Engineer: The target is the acyl carrier protein from Ruminococcus: MNNAIADQIKKMLVENLRIPENILTYDSELFGDEIGLDSIDSIEIVAGIDTLFGIDMTGADREHFQSIRALTEYVESKQG

The starting binder is a nanobody, numbered sequentially along its chain: QVQLVESGGGSVQPGESLRLSCQASGRSSSLNRMAWYRQAPGKQRELVARIARWGRTYYGDSAWGRFTISRDNTRNTVYLQMTSLNVEDTAVYYCNGLRGDEDDIFADEEYWGRGTQVTVSS

A model of the two together, with the target as the first chain:
């Protein structure tokens, strides 16, 4: 996993969704009870990934949204 | 499994303020997103305001600039502070909550309260 990409994604989640930085790790379950994101937040994630990396996650399977690590690996797979 | 109970409704005069509360209770009563809707007699239910788990808000046209939504996650409670009330704000106000689904992040469970009456009349 590219930590520079993961850190960009983490920063976007903290800034755009207001998730407290101290509870958010690369492996935190974004849609689990602690972080607590919902389906509207998934739309915001798609927008944020497009802004950061120019990658369209519309229609990507739910497994790619589960954590910063999963998002990072998806971004890496689309950059080549 | 989640029960939403509104309070704080009542009768006020135009120009006055009112604060609504809604508390979620029951098993796993922490809700990802909470909202207030309202329905006036003969009208469709409309969104007044909603608030995400970490505080991001959205306001419907009828509430913009006059109403403030807030939440206390430790009490599983959402509030609606209403100011500059007028007769057109007369409605039943409903608490709404969304609970995310870990297995299907694109769909949420939805819960509704029974509503609280707000009446604005001179």
């Amino acid at each position: 996993m590219n930590n520079a990409i993961a850190d960009q994604i983490k920063k976007m989640l903290v800034e755009n969704l207001r998730i407290p930085e101290n509870i958010l790790t690369y492996d935190s379950e974004l849609f689990g009870d602690e972080i607590g994101l919902d389906s509207i937040d998934s739309i915001e994630i798609v927008a944020g990934i497009d802004t950061l990396f120019g990658i369209d996650m519309t229609g990507a399977d739910r497994e790619h949204f589960q954590s910063i690590r999963a998002l990072t690996e998806y971004v890496e797979s689309k950059q080549g | 499994q989640v029960q939403l109970v509104e309070s704080g409704g009542g009768s006020v005069q135009p120009g006055e303020s009112l604060r609504l509360s809604c508390q979620a209770s029951g098993r796993s009563s922490s809700l990802n997103r909470m909202a207030w809707y309202r329905q006036a007699p003969g009208k469709q239910r409309e969104l007044v305001a909603r608030i995400a788990r970490w505080g991001r808000t959205y306001y419907g046209d009828s509430a913009w600039g006059r109403f403030t939504i807030s939440r206390d996650n430790t009490r599983n409670t959402v509030y609606l502070q209403m100011t500059s009330l007028n007769v057109e704000d007369t409605a039943v106000y409903y608490c709404n909550g969304l609970r995310g689904d870990e297995d299907d992040i694109f769909a949420d469970e939805e819960y509704w309260g029974r509503g609280t009456q707000v009446t604005v009349s001179s």

Analyst: Every structure and outcome here is computed, so the verdicts reflect predictions and not binding measurements.

Engineer: With the starting nanobody as the reference, what does p.Trp54Ile in CDR2 do?

Analyst: It comes out far behind in the prediction. Trp54 lies against the target's Arg18, Ile19, Pro20, Ile23 and Ile35, and hydrogen-bonds to the Ile35 backbone. With isoleucine, the nanobody has no reliable placement. A small aliphatic side chain probably can neither cover that largely nonpolar patch nor supply the hydrogen bond.

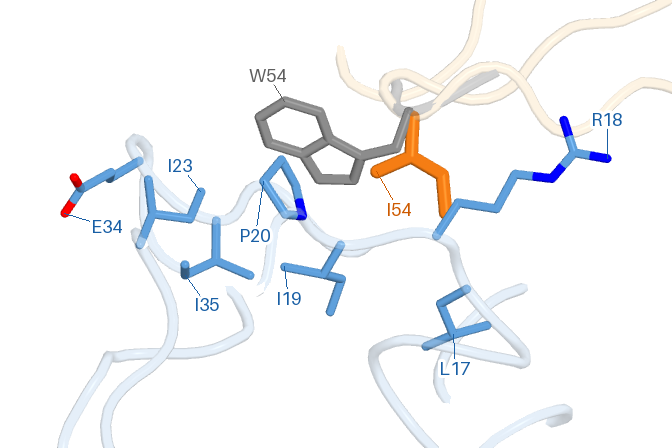
p.Trp54Ile is overlaid on the earlier pose near target Arg18, Ile19, Pro20, Ile23 and Ile35, with the old side chain gray, the new one orange and target residues blue. Throughout, dashed lines are the polar contacts of just the one model drawn; the text counts only contacts that most of the models share.

Engineer: What about p.Arg33Phe+p.Ile105Val, in CDR1 and CDR3?

Analyst: This mutant also falls far behind, with no dependable pose. In the reference, Arg33 forms salt bridges with target Asp38 and Asp41, while Ile105 rests on target Phe31, Arg62 and Phe65. Phenylalanine has no polar group to offer those aspartates, a plausible cause, though the mutations aren't tested separately.

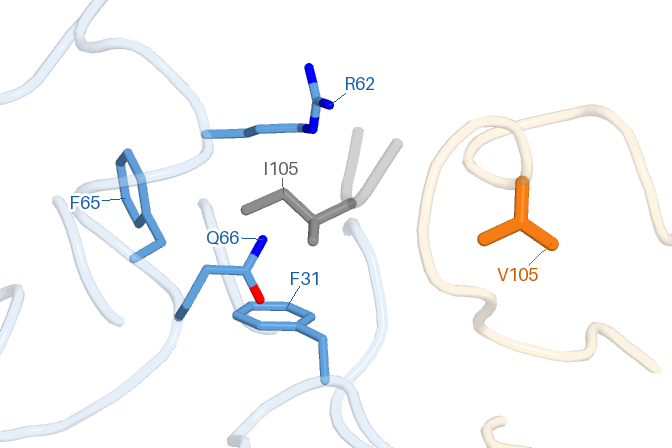
p.Ile105Val is overlaid on the earlier pose beside target Phe31, Arg62 and Phe65.

Engineer: And p.Arg33Met+p.Ile105Leu?

Analyst: Again far behind, and the model can't settle on a complex. Methionine keeps much of arginine's length but cannot form its salt bridges, while leucine changes the branching next to the target's phenylalanines. Both mutants at binder position 33 put a nonpolar group beside two carboxylates, which may be their shared problem.

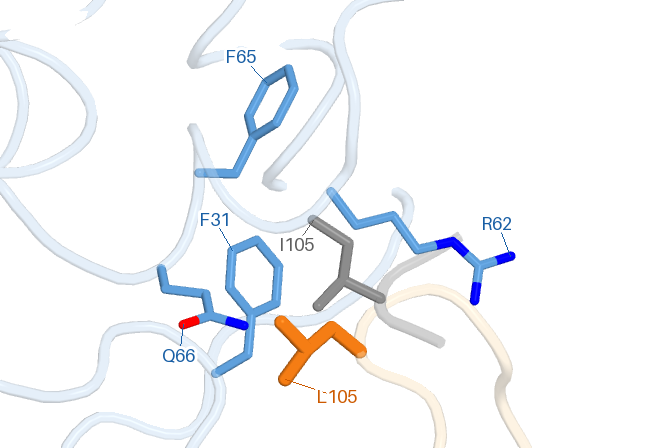
p.Ile105Leu is shown with target Phe31, Arg62 and Phe65.

Engineer: How does p.Arg33Asn+p.Glu102Lys fare?

Analyst: It comes out ahead in the prediction and becomes the reference. Asn33 gives up the salt bridges but hydrogen-bonds to target Asp38 through both side chain and backbone, and still touches target Ile40. In CDR3, Glu102 sat near the target's like-charged Glu29, whereas Lys102 rests on target Phe31 and makes a backbone hydrogen bond to target Gln66.

Neighbors adjust too: binder Asn32 trades a bond to the target's Leu37 backbone for bonds to Asp38 and Asp41, and binder Arg50 reaches target Ile40. Either the new polar network or relief of repulsion could explain the gain.

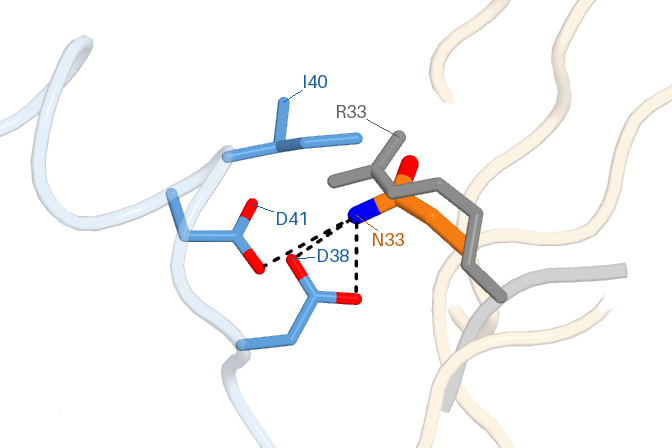
p.Arg33Asn is shown with target Asp38, Ile40 and Asp41.

Engineer: What happens with p.Leu98Ile+p.Asp108Glu, both in CDR3?

Analyst: The prediction puts it far behind, without a trustworthy pose. Leu98 fits against target Asp38 and Ile40, and Asp108 hydrogen-bonds to the side chain and backbone of target Ser39, despite lying near Asp38. Both mutations conserve chemistry, so shifted branching or extra length may spoil a close fit.

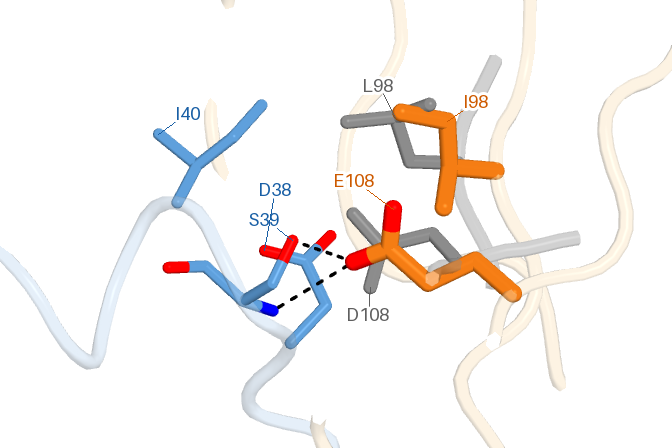
p.Leu98Ile+p.Asp108Glu is shown with target Asp38, Ser39 and Ile40.

Engineer: And p.Leu98Phe+p.Gly100Asn?

Analyst: That one comes out behind. Gly100 only grazed the target, and Asn100 adds hydrogen bonds to the backbone of target Phe31 and Leu37. However, Phe98 keeps only the Ile40 contact, and binder Asn32 loses its bonds to both target aspartates. The added bulk may disturb the neighboring network.

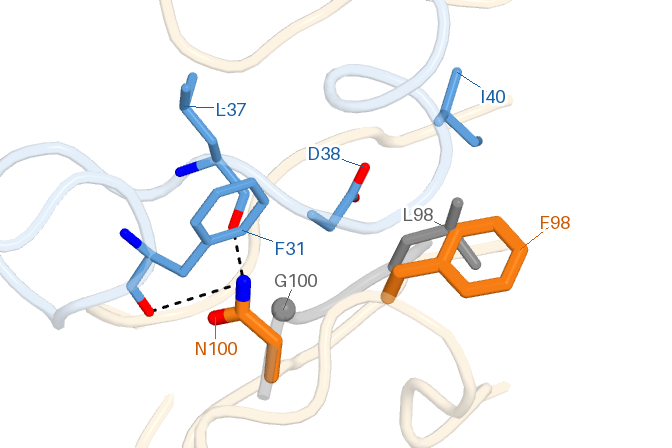
p.Leu98Phe+p.Gly100Asn is shown with target Phe31, Leu37, Asp38 and Ile40.

Engineer: Where does p.Asn33Met+p.Gly100Met land?

Analyst: Far behind the reference, with no convincing docked arrangement. Methionine removes Asn33's side-chain hydrogen bond to target Asp38, and the second methionine adds bulk where glycine had little contact. This fits a need for polarity at binder position 33, although crowding could contribute.

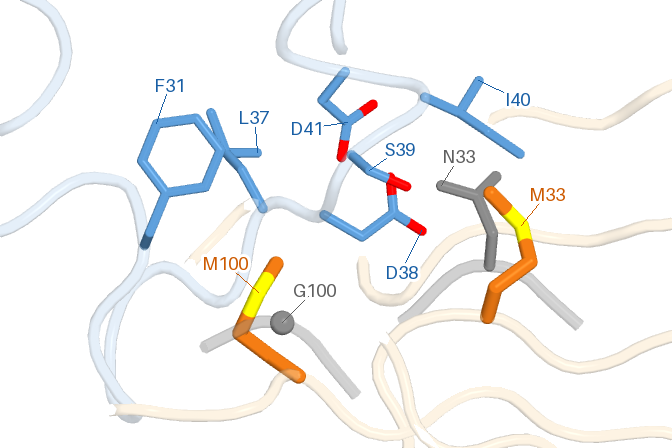
p.Asn33Met+p.Gly100Met is shown with target Leu37, Asp38, Ile40 and Asp41.

Engineer: What about p.Arg27Lys+p.Leu98Phe?

Analyst: It ends up behind in the prediction. Binder position 27, in CDR1, has no persistent target contact with either residue. Phe98 touches target Asp38 and Ile40 as leucine did, while binder Arg53 loses a bond to the target's Glu34 backbone and Lys102 leaves target Phe31. Both Phe98 mutants trail, suggesting that the ring suits this spot less well.

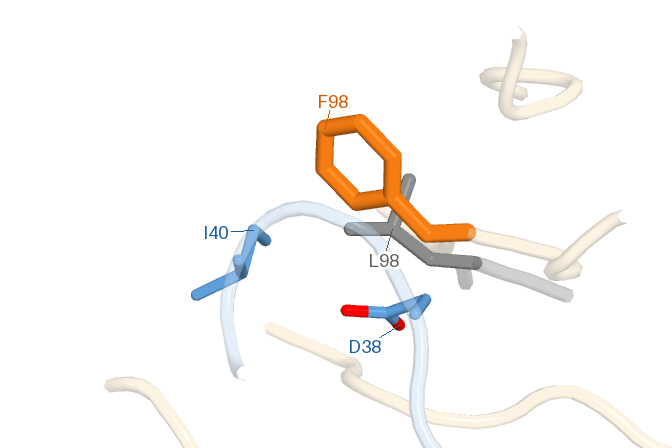
p.Leu98Phe is shown with target Asp38 and Ile40.

Engineer: How does p.Arg56His+p.Lys102Arg compare?

Analyst: It comes out level, so the reference stays. In CDR2, His56 keeps the hydrogen bond to the target's Asn16 backbone but loses arginine's salt bridge to target Glu44. Arg102 gains one with target Glu29 and leaves Phe31. The changes may cancel, or neither bridge may matter much.

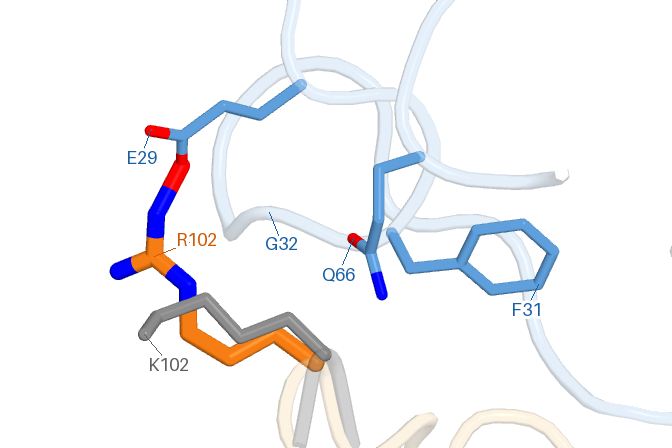
p.Lys102Arg is shown with target Glu29, Phe31 and Gln66.

Engineer: And p.Trp54Tyr+p.Lys102Asp?

Analyst: The pair comes out behind. Tyr54 preserves tryptophan's contacts, including the hydrogen bond to the target's Ile35 backbone, as an aromatic donor might. Asp102 loses the bond to target Gln66 and returns negative charge to the vicinity of target Glu29. Repulsion is a likely cause, but the smaller ring may also cost something.

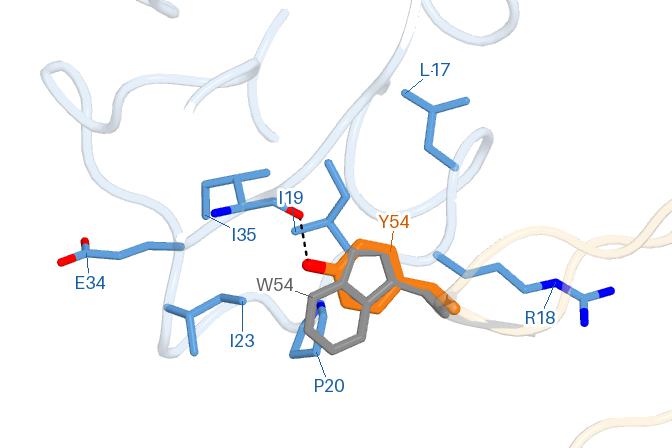
p.Trp54Tyr is shown with target Arg18, Ile19, Pro20, Ile23 and Ile35.

Engineer: What does p.Asn32Pro do in CDR1?

Analyst: It falls behind in the prediction. Asn32 hydrogen-bonds to target Asp38, Asp41 and the Gly36 backbone, whereas proline merely touches Gly36. Binder Asn33 also loses its backbone bond to Asp38. Proline has no hydrogen-bond donor and constrains the loop, and both traits probably hurt here.

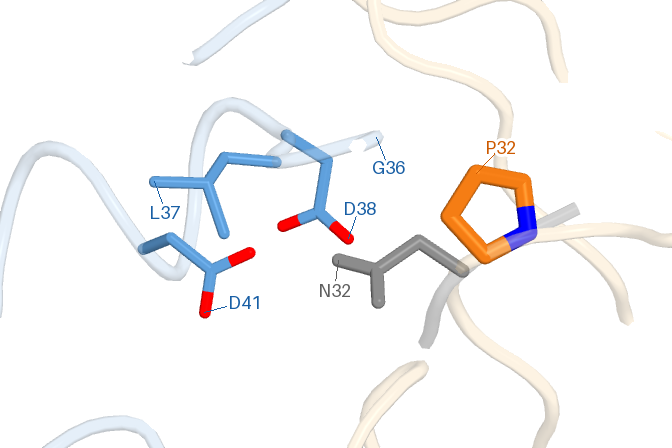
p.Asn32Pro is shown with target Gly36, Asp38 and Asp41.

Engineer: And p.Asn32Ser?

Analyst: This mutant comes out far ahead and is the new reference. Ser32 keeps a hydrogen bond and close contact with target Asp38, dropping asparagine's bonds to Gly36 and Asp41. Binder Arg53 gains contact with target Gly36, and binder Asp104 with target Arg62. A compact hydroxyl may let the loops seat better, though the contacts don't explain so large a gain.

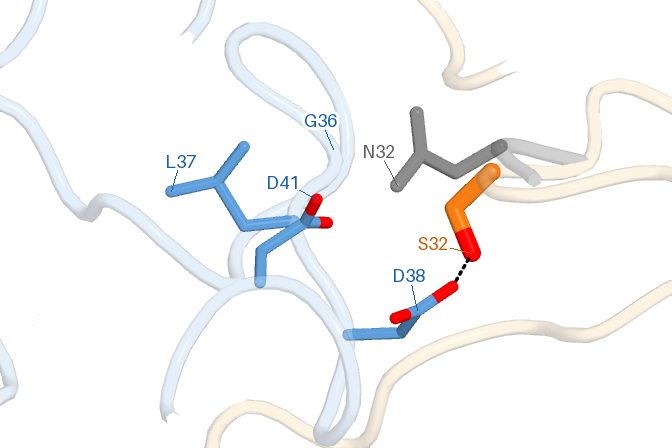
p.Asn32Ser is shown with target Gly36, Asp38 and Asp41.

Engineer: What comes of p.Asn33Arg+p.Gly100Ser?

Analyst: The prediction places it behind. Arg33 restores the salt bridges to target Asp38 and Asp41 but loses Asn33's backbone bond to Asp38, and Ser100 hardly engages the target. Binder Arg50 comes away from target Ile40, and Leu98 from Asp38. A short, neutral donor seems to fit better than a long cation, although serine's share is unknown.

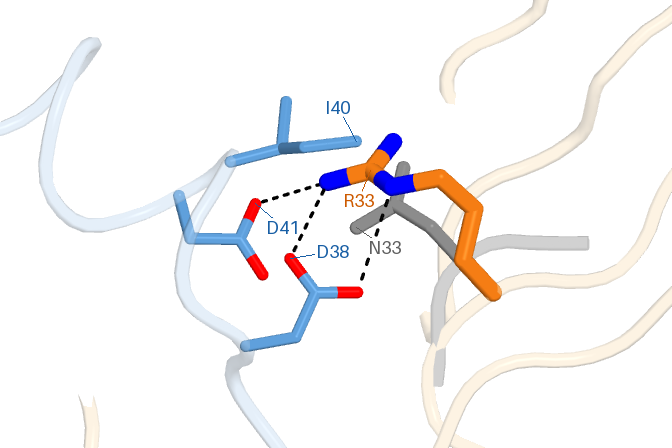
p.Asn33Arg is shown with target Asp38, Ile40 and Asp41.

Engineer: How about p.Lys102Pro?

Analyst: It comes out about even, and the reference keeps lysine. Pro102 retains the backbone hydrogen bond to target Gln66 and leans on target Phe31. Positive charge therefore looks dispensable here, and avoiding an acid near target Glu29 may be what counts.

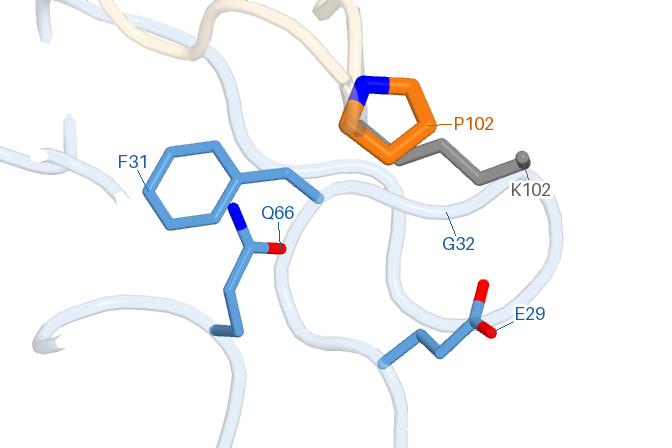
p.Lys102Pro is shown with target Glu29, Phe31 and Gln66.

Engineer: What is the result for p.Arg53Gly+p.Phe106Leu?

Analyst: It lands far behind, and its position on the target is uncertain. In the reference, Arg53 in CDR2 bonds to the target's Asp33 backbone and touches Gly36, while Phe106 in CDR3 lies against target Arg62 and Phe65. Losing the long side chain, the aromatic ring or both could be responsible.

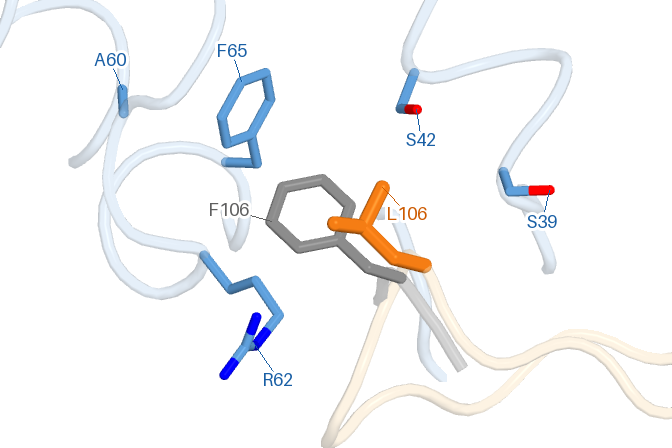
p.Phe106Leu is shown with target Arg62 and Phe65.

Engineer: And p.Arg56Val+p.Ile105Val?

Analyst: This pair comes out ahead in the prediction and takes over as the reference. Val56 exchanges arginine's polar links to target Asn16 and Glu44 for packing against target Leu17 and Arg18. Val105 keeps isoleucine's partners, target Phe31, Arg62 and Phe65. Binder Ser32 gains bonds to the target backbone at Gly36 and Asp38, and Lys102 gains a backbone bond with Phe31.

The smaller side chains may allow a closer fit, though neither can be credited alone. Since Val105 is tolerated here, Phe33 becomes the likelier cause of that earlier collapse.

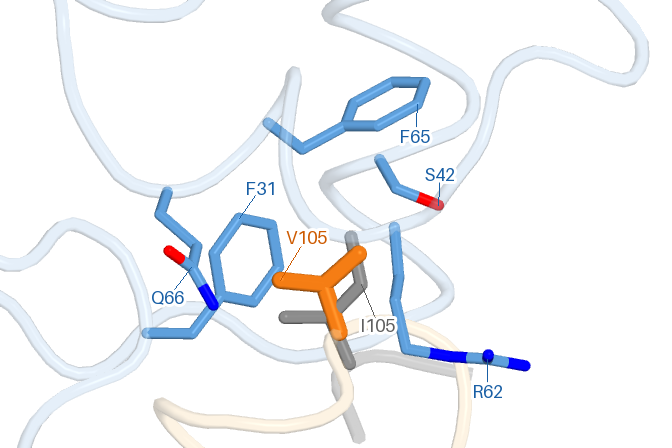
p.Ile105Val is shown with target Phe31, Arg62 and Phe65.

Engineer: Where does p.Ala52Val+p.Asp104Ser leave things?

Analyst: Far behind, with no well-defined complex. Asp104 in CDR3 forms a salt bridge with target Arg62, which serine cannot replace. Ala52 in CDR2 just brushes target Asp41, so valine might crowd that spot. Either could explain the drop.

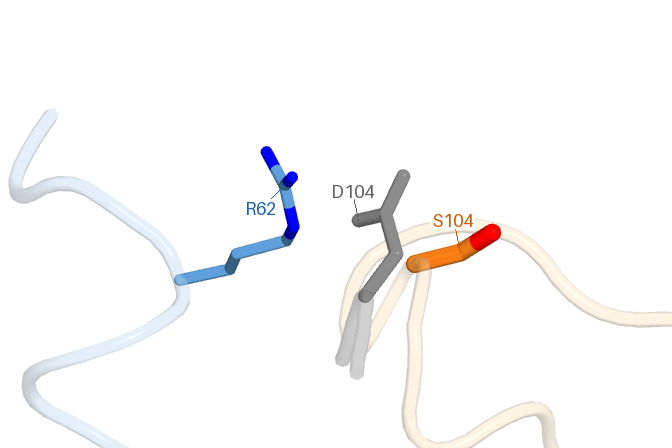
p.Asp104Ser is shown with target Arg62.

Engineer: What about p.Arg53Tyr+p.Gly55Asn?

Analyst: The mutant comes out far behind in the prediction. Arg53 only skims the target's Asp33 to Gly36 in this reference, and Tyr53 makes no lasting contact. Asn55 loses Gly55's backbone hydrogen bond to target Arg18. Binder Trp54 and Ser32 also lose their bonds to the target backbone, suggesting a distorted CDR2 turn that may depend on glycine's flexibility.

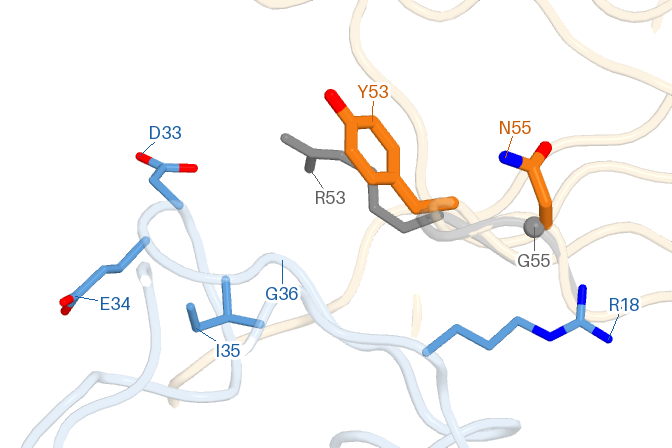
p.Arg53Tyr+p.Gly55Asn is shown with target Arg18, Asp33, Glu34, Ile35 and Gly36.

Engineer: Which design is best overall?

Analyst: The one carrying p.Asn32Ser+p.Arg33Asn+p.Arg56Val+p.Glu102Lys+p.Ile105Val. It comes out far ahead of the starting nanobody, with a confidently predicted interface.

Its sequence is: QVQLVESGGGSVQPGESLRLSCQASGRSSSLSNMAWYRQAPGKQRELVARIARWGVTYYGDSAWGRFTISRDNTRNTVYLQMTSLNVEDTAVYYCNGLRGDKDDVFADEEYWGRGTQVTVSS

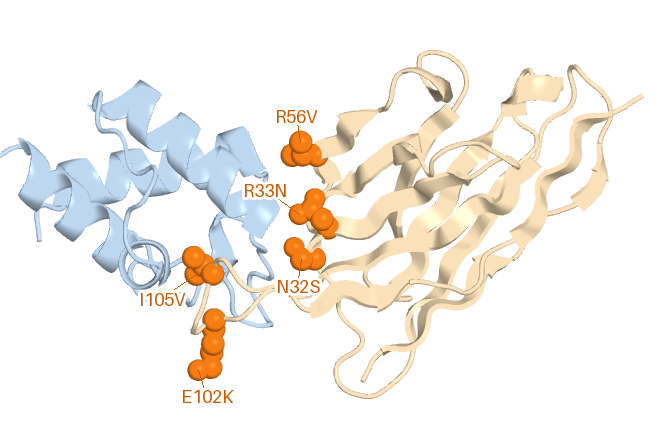
The whole final complex is shown with the target pale blue, the binder pale orange and side chains that differ from the start as orange spheres.

Engineer: So what does this target want from a binder?

Analyst: The predictions favor short hydrogen-bond donors, Ser32 and Asn33, facing the target's Asp38 and Asp41, with binder Leu98 and Arg50 against target Ile40. The target patch from Arg18 to Ile23 favors a large aromatic donor, Trp54, followed by flexible Gly55 and compact Val56. Around target Phe31, Arg62 and Phe65, the preferred set is acidic Asp104, aliphatic Val105 and aromatic Phe106, with Asp108 bonding to target Ser39.

On the binder, the predictions argue against proline at 32, nonpolar residues at 33, isoleucine at 54, phenylalanine at 98 and an acid at 102. Every mutant replacing Arg53 or Gly100 also trails. Most of these preferences rest on paired mutations, so the firmest evidence is at positions 32 and 54, along with the tolerance for proline at 102.